Side-chain replacements in a minibinder for a Cellvibrionales nuclease

The target, a putative pre-16S rRNA nuclease from Cellvibrionales, or possibly one domain of it: MRSTTILAFDYGLSQIGVAIGNTVTKTARPLYLVTATQGKPDWPSIEQLIDEWQPLKLVVGAPVNHEGVDNTMLSHCERFARQLEGRFGLKVTMVDESYSSKEAKSLASTEGHSSDYKDAPIDHYAAAIFLSDFLADT

The starting binder, 70 residues long: SQALLDALAEQIPSAPHRLDLIEREARRLFGGGGASDAERREFVERAIISISTGAAMILDILRAMERELQ

Modelled complex:
Amino acid sequence: MRSTTILAFDYGLSQIGVAIGNTVTKTARPLYLVTATQGKPDWPSIEQLIDEWQPLKLVVGAPVNHEGVDNTMLSHCERFARQLEGRFGLKVTMVDESYSSKEAKSLASTEGHSSDYKDAPIDHYAAAIFLSDFLADT
Amino acid sequence: SQALLDALAEQIPSAPHRLDLIEREARRLFGGGGASDAERREFVERAIISISTGAAMILDILRAMERELQ
Repeated sequence: MRSTTILAFDYGLSQIGVAIGNTVTKTARPLYLVTATQGKPDWPSIEQLIDEWQPLKLVVGAPVNHEGVDNTMLSHCERFARQLEGRFGLKVTMVDESYSSKEAKSLASTEGHSSDYKDAPIDHYAAAIFLSDFLADT
Repeated sequence: SQALLDALAEQIPSAPHRLDLIEREARRLFGGGGASDAERREFVERAIISISTGAAMILDILRAMERELQ
């Protein structure tokens, strides 16, 4: 039986937000927060998530840089996507995440999280938002 | 719809796979005496998320079926 599950990643140098989605219902949910240390992901944690959920493919969010903006984070996200593909043999699609941080704050408030986002990690909510957008387009 | 039935038929059997992984890891972390309290707490948190998310995904499919019935 073919998987209908997608995992999405909001890569960061200190934290990676993970979301999960379904290709049939076209719904996405925040799943987990993975630690990164100076940009190096906790690969055992990611491996465990992939083994648990056996996704069809993966999605990585990337900040689309506008003219004159440093694209160092885009380069890091591209490297992370290549590492995912190399380690797991799964297709990785990169998507634009430019607006999902604002929606993530709104979604987190609706689910009862603190409005002080300095102390409330929301990266998995951001991942759920761009995964939801990806599913709606496909 | 057939797509929703296929999704349900995929998602329901995937839960035993995750439960088997949970059982194996619980035996390793709680059965041997070598794991730290931090490792055990992280395992419990992950197991709760795994079970609740799996249930939520099945519910999403069932709710989609309900919407088709009006």

The binder's first helix lay along the target's N-terminal residues, its Val24 loop and its Asp51 to Gln54 stretch. The second helix crossed target strand residues Ile20, Thr27, Arg29, Leu31 and Tyr32, and both helices reached target Trp53. All structures and binding effects here were computed, and none was measured.

The first variant put tyrosine in place of Ala3 and glutamate in place of Ala56, and my guess from the modelling was that binding stayed about the same. Tyr3 only grazed target Val24, as alanine had. Glu56 kept the contact with target Arg29 and added a salt bridge. Binder Asp60 already paired with that arginine, which may have left little to gain.

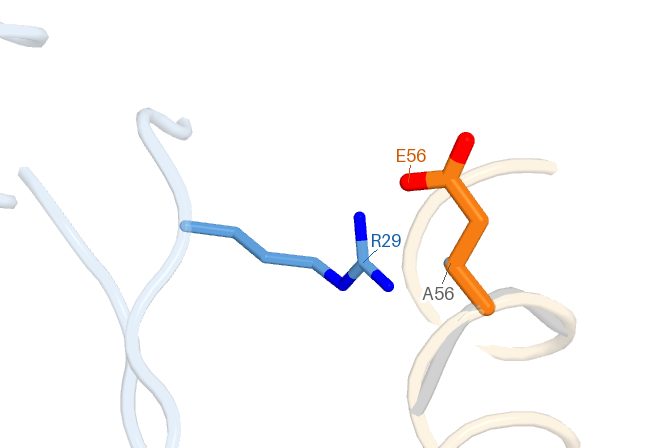
Glutamate in place of Ala56 by target Arg29, with the old side chain gray, the new one orange and target residues blue. Throughout, dashed lines are the polar contacts of just the one model drawn; the text goes by what most predictions agree on, which may be fewer bonds.

Predicted binding after asparagine in place of Gln11 and leucine in place of Met57 was reduced. Asparagine, a carbon shorter, lost glutamine's hydrogen bond to target Thr5 and merely brushed Thr4 and Asn22. Leu57 still rested against target Ile20 and Trp53, though a branched chain may fit there less well than flexible methionine. Either replacement could have been responsible.

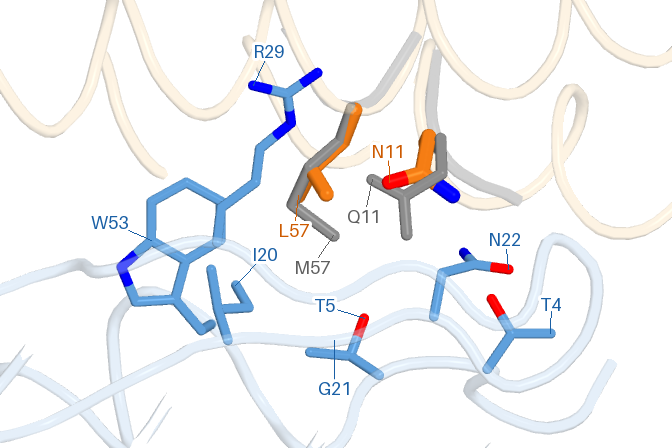
Leucine in place of Met57 and asparagine in place of Gln11, with target Thr5, Ile20 and Trp53 among the residues drawn.

For the binder carrying leucine in place of Arg18 and threonine in place of Ser50, modelled association was disfavored relative to the running best. Leu18 still lay against target Glu52 and Trp53, and Thr50 met Trp53 more fully than serine had. However, a positive charge beside Glu52 was gone, as were the binder's hydrogen bonds to target Thr5 and Ser45.

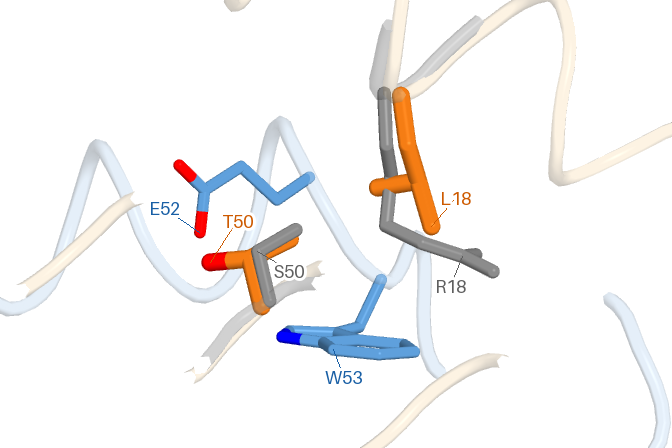
Leucine in place of Arg18 and threonine in place of Ser50, with target Glu52 and Trp53.

With arginine in place of Leu4 and aspartate in place of Glu10, the complex was expected to form less readily. Arg4 gained a hydrogen bond to the backbone of target Val24, but binder Ala7 lost its contact with that valine. Glu10 had lain against target Met1 and Ser3 and hydrogen-bonded to Thr4, whereas Asp10 hardly reached Met1. Aspartate kept the charge but seemingly lacked the length.

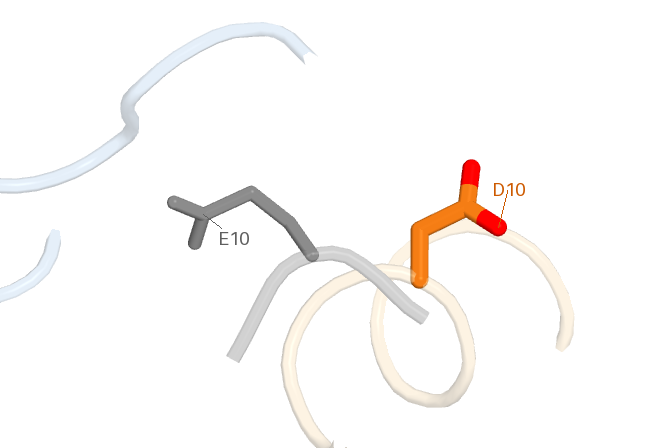
Aspartate in place of Glu10, with the old binder laid onto the new pose and no target residue near enough to draw.

Arginine in place of Glu45 with threonine in place of Ser52 was predicted to bind more strongly, and this became the running best. Neither position touched the target consistently before or after, so their contacts did not explain the gain. Nearby, binder Glu42 acquired a hydrogen bond to target Tyr32, possibly an indirect effect.

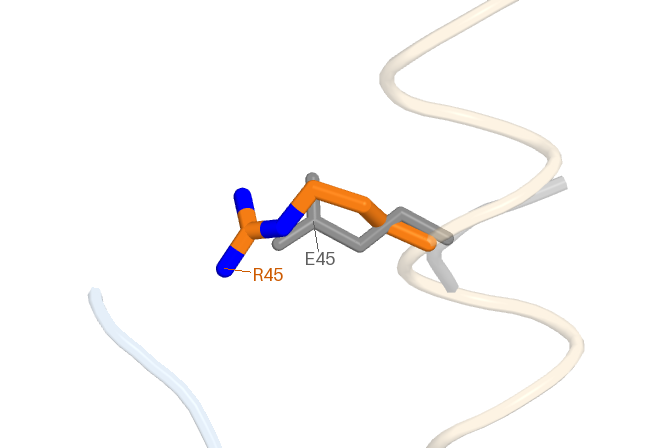
Arginine in place of Glu45, with no target residue near enough to draw.

Introduced into the running best, phenylalanine in place of His17 and threonine in place of Ile61 produced a large loss in computed binding. His17 had hydrogen-bonded to the backbone of target Asp51 and touched Glu52 and Gln54. Phenylalanine has no polar ring atoms for such a bond, and it left the interface. The smaller, more polar Thr61 also gave up most of isoleucine's contact with target Thr25.

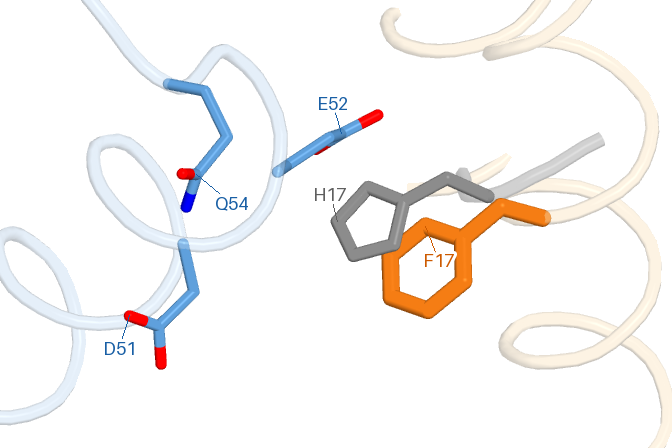
Phenylalanine in place of His17, with target Asp51, Glu52 and Gln54.

Next came methionine in place of Ser14 and histidine in place of Arg45, which I expected from the modelling to strengthen binding. Both were carried forward. Serine had made no lasting contact, but the longer Met14 reached target Gln54, and binder His17 gained a hydrogen bond to the same residue. His45 came into light contact with target Tyr32. Better coverage of Gln54 was a plausible cause, though untested alone.

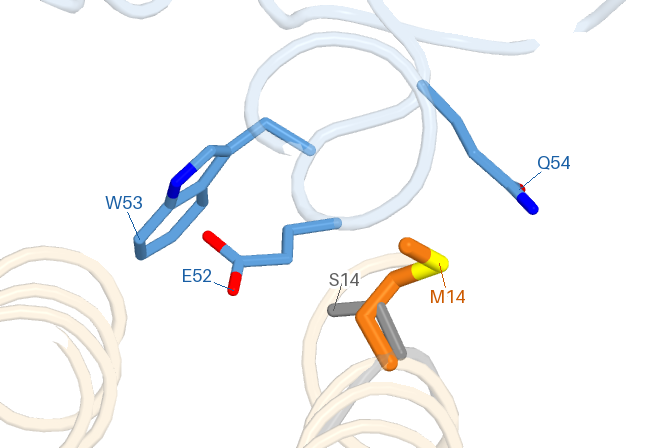
Methionine in place of Ser14, with target Glu52, Trp53 and Gln54.

Computed binding after valine in place of Ile49 and phenylalanine in place of Gly54 was sharply reduced. Ile49 had covered target Leu31 and Tyr32, while valine, a methyl group smaller, only skimmed Leu31. Phe54 made no more of target Trp53 than glycine had, despite its bulk. The first helix also lost contacts with target Thr4, Thr5 and Gln54, suggesting that the binder had shifted.

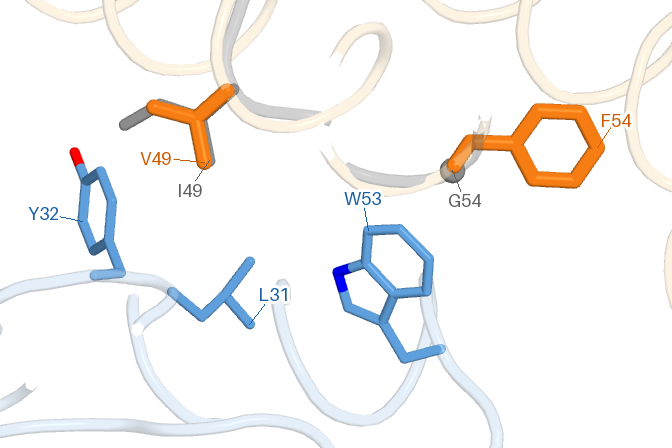
Valine in place of Ile49 and phenylalanine in place of Gly54, with target Leu31, Tyr32 and Trp53.

For the binder carrying arginine in place of Ile48 and valine in place of Ile51, predicted association was on par with the running best. Both positions stayed clear of the target throughout, which probably explains why even a new charge was tolerated.

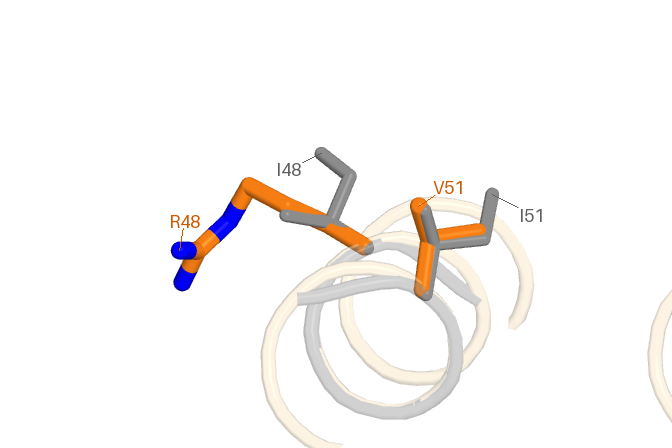
Arginine in place of Ile48 and valine in place of Ile51, with no target residue near enough to draw.

With isoleucine in place of Val44, and again valine in place of Ile51, the modelled complex formed about as readily as before. These replacements added or removed a methyl group away from the interface, and neither they nor the earlier pair were kept.

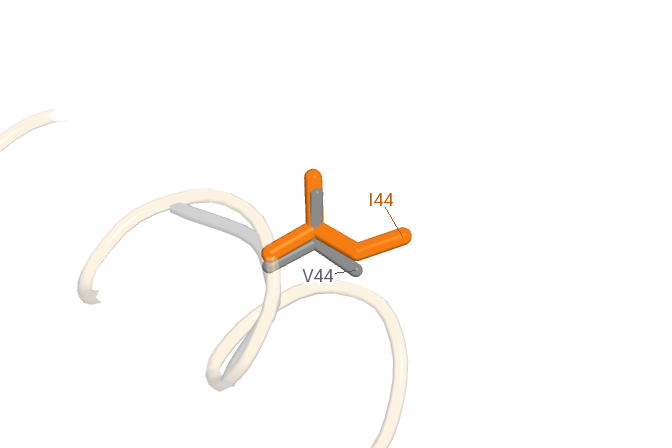
Isoleucine in place of Val44, with no target residue near enough to draw.

Tyrosine in place of Ala7 with phenylalanine in place of Arg46 was predicted to be far weaker than the running best, and the binder could not be placed reliably on the target. Ala7 had sat against target Val24, where a large ring might not fit. Arg46 had lain along target Tyr32, Gln48 and Leu49 and hydrogen-bonded to Ser45 and Gln48, bonds a phenyl ring cannot make. Without a trustworthy structure, both explanations remained conjecture.

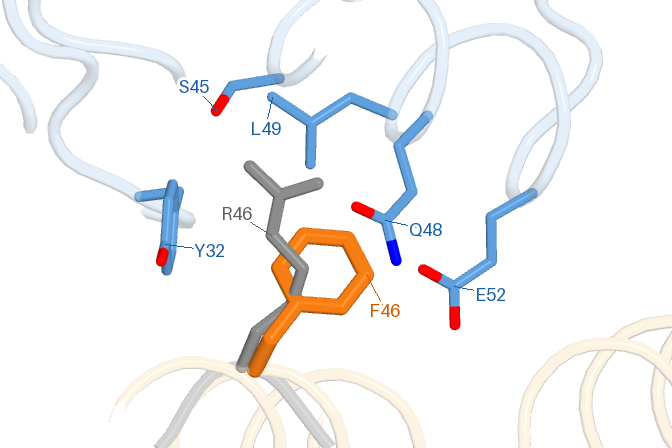
Phenylalanine in place of Arg46, with target Tyr32, Ser45, Gln48, Leu49 and Glu52.

Introduced into the running best, arginine in place of His45 and valine in place of Thr53 produced no net change in expected binding. Arg45 grazed target Tyr32 as histidine had. Valine, nearly threonine's shape, kept the contacts with target Leu31 and Trp53, so the hydroxyl appeared dispensable on this hydrophobic patch.

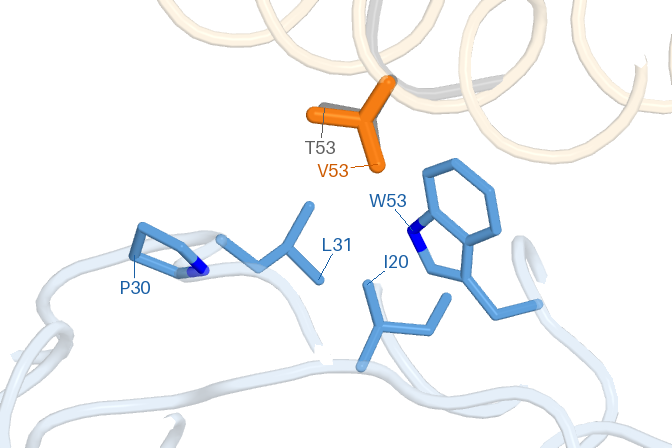
Valine in place of Thr53, with target Ile20, Pro30, Leu31 and Trp53.

My guess for proline in place of Leu4 and glutamine in place of Glu10, going by the prediction, was much weaker binding. Pro4 lost leucine's contact with target Val24, and proline can distort a helix. Gln10 retained none of glutamate's hydrogen bonds to target Ser3 and Thr4. Together with the aspartate variant, this suggested a need for both length and charge, although Leu4 was replaced both times.

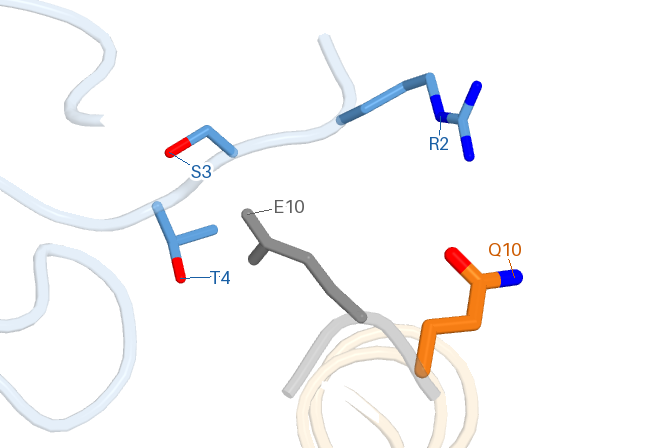
Glutamine in place of Glu10, with target Arg2, Ser3 and Thr4.

Modelled binding after lysine in place of Glu42 and leucine in place of Ala56 was essentially unchanged. Binder Lys42 exchanged the hydrogen bond to target Tyr32 for a salt bridge with the target's Asp42 and a hydrogen bond to its Ser45, which binder Arg46 stopped making. These trades may have cancelled out. Leu56 lay against target Arg29 just as alanine had.

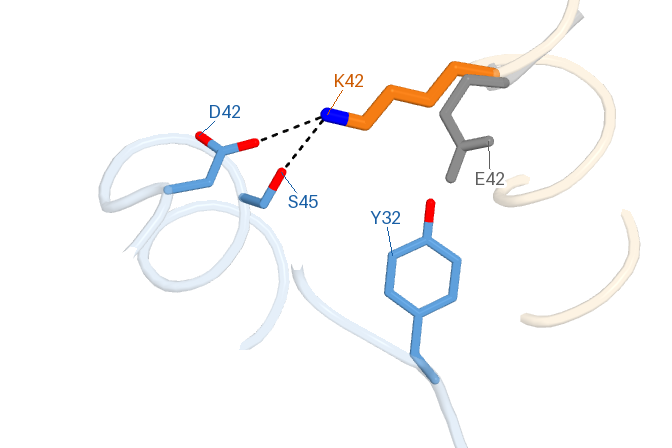
Lysine in place of binder Glu42, with target Tyr32, Asp42 and Ser45.

For the binder carrying phenylalanine in place of Arg18 and isoleucine in place of Ala64, computed association was strongly disfavored. Phe18 kept the contacts with target Glu52 and Trp53, and Ile64 met target Thr25 more fully than alanine had. Yet binder Met14 and His17 both let go of target Gln54, so the new side chains may have nudged the first helix out of position.

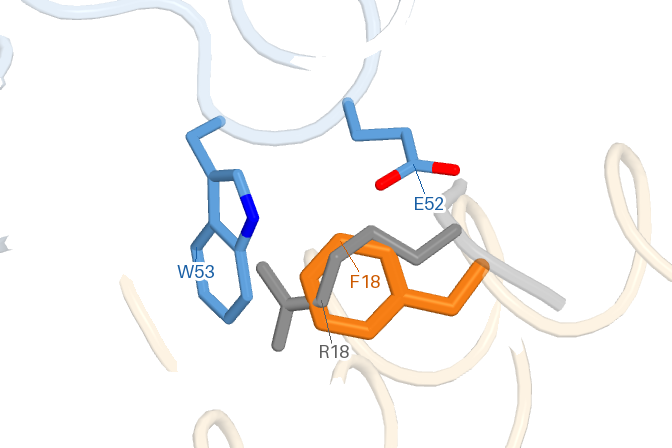
Phenylalanine in place of Arg18, with target Glu52 and Trp53.

With glycine in place of Ala7 and aspartate in place of Glu42, the complex was predicted to form less readily. Asp42 preserved the hydrogen bond to target Tyr32. Gly7 had only faint contact with target Val24, and binder Glu10 loosened its hold on Thr4. I suspected the glycine, which removed a contacting methyl group and tends to destabilize helices.

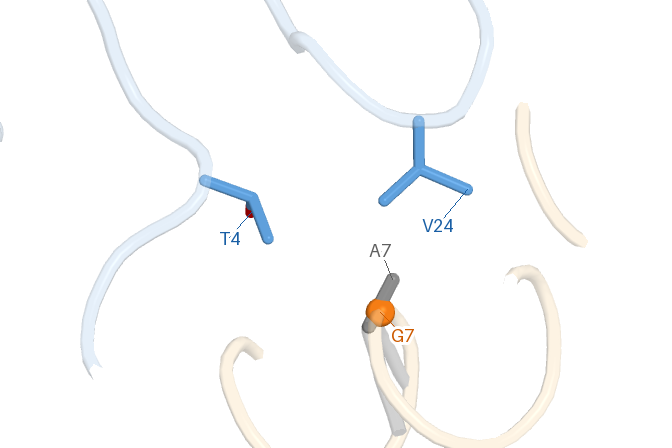
Glycine in place of Ala7, with target Thr4 and Val24.

Lysine in place of Arg18 with valine in place of Ile61 came out far weaker than the running best in the prediction. Lys18 formed a salt bridge with target Glu52 and still touched Trp53, and Val61 still met target Thr25. However, the first helix lost contacts with target Thr5, Gln54 and the Asp51 backbone. Positive charge alone may not substitute for arginine's broad, flat tip, though the smaller valine could also have been responsible.

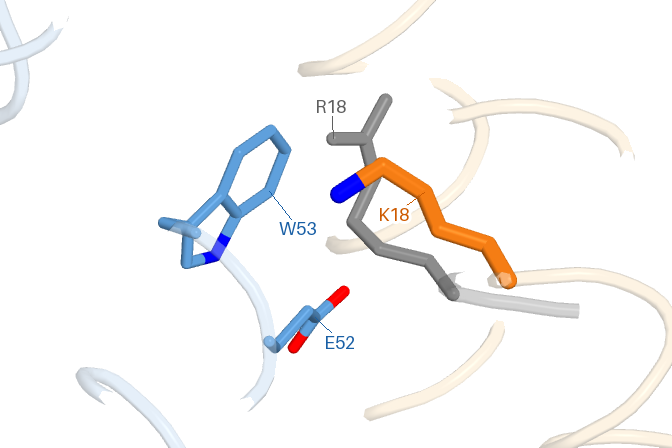
Lysine in place of Arg18, with target Glu52 and Trp53.

Introduced into the running best, arginine in place of both Leu5 and Pro13 produced a gain in predicted binding, and both were kept. Position 5 stayed off the target, and Arg13 came only lightly against target Met1. Binder Gln11 even lost its hydrogen bond to target Thr5, so that bond appeared nonessential. The contacts did not explain the gain, though removing a proline may have steadied the first helix.

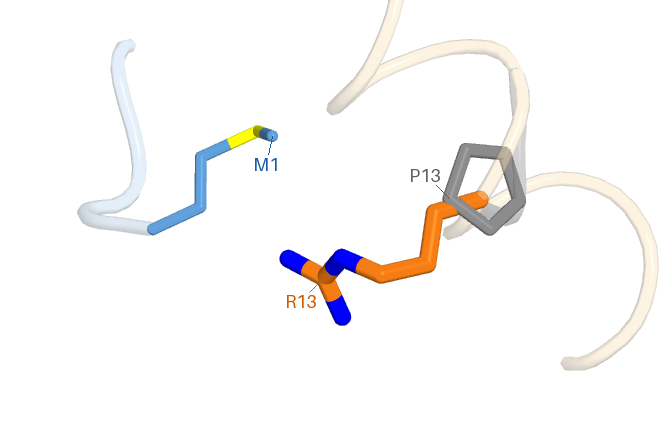
Arginine in place of Pro13, with target Met1.

That variant was the best overall, with a confidently modelled interface and far better predicted binding than the start. It carried forward Arg5, Arg13, Met14, His45 and Thr52.

Its sequence: SQALRDALAEQIRMAPHRLDLIEREARRLFGGGGASDAERREFVHRAIISITTGAAMILDILRAMERELQ

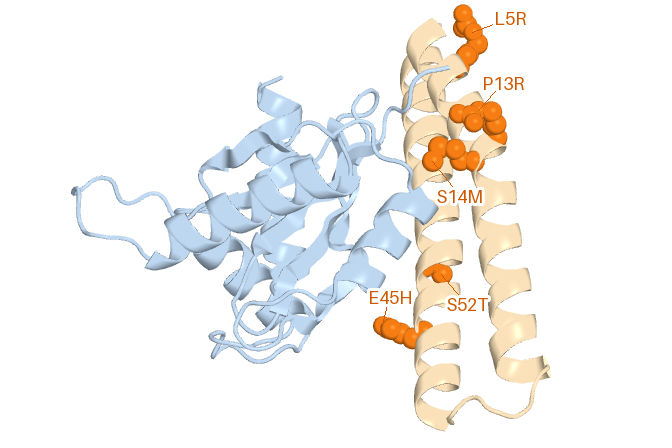
The whole final complex, target pale blue and binder pale orange, with side chains that differ from the start as orange spheres.

Because replacements came in pairs, the preferences at single positions remained inferences. On the binder's first helix, the predictions favored leucine at 4 and a small alanine at 7 against target Val24, and glutamate at 10 for target Ser3 and Thr4. Along the target's Asp51 to Gln54 stretch, they favored a long methionine at 14, a hydrogen-bonding histidine at 17 and arginine at 18.

On the second helix, they favored arginine at 46 by target Tyr32 and Ser45, with isoleucine at 49, threonine or valine at 53 and methionine at 57 over the hydrophobic surface of target Ile20, Leu31 and Trp53. Isoleucine at 61 suited target Thr25. Binder Asp60 paired with target Arg29 but was never varied, while positions 42, 45 and 56 accepted quite different side chains.

The predictions disfavored variants that shortened side chains at 10, 49 or 61, replaced Arg18, or put aromatic rings at 7, 17, 46 or 54. An extra salt bridge or contact was no guarantee of better predicted binding, especially when the first helix lost its hold elsewhere.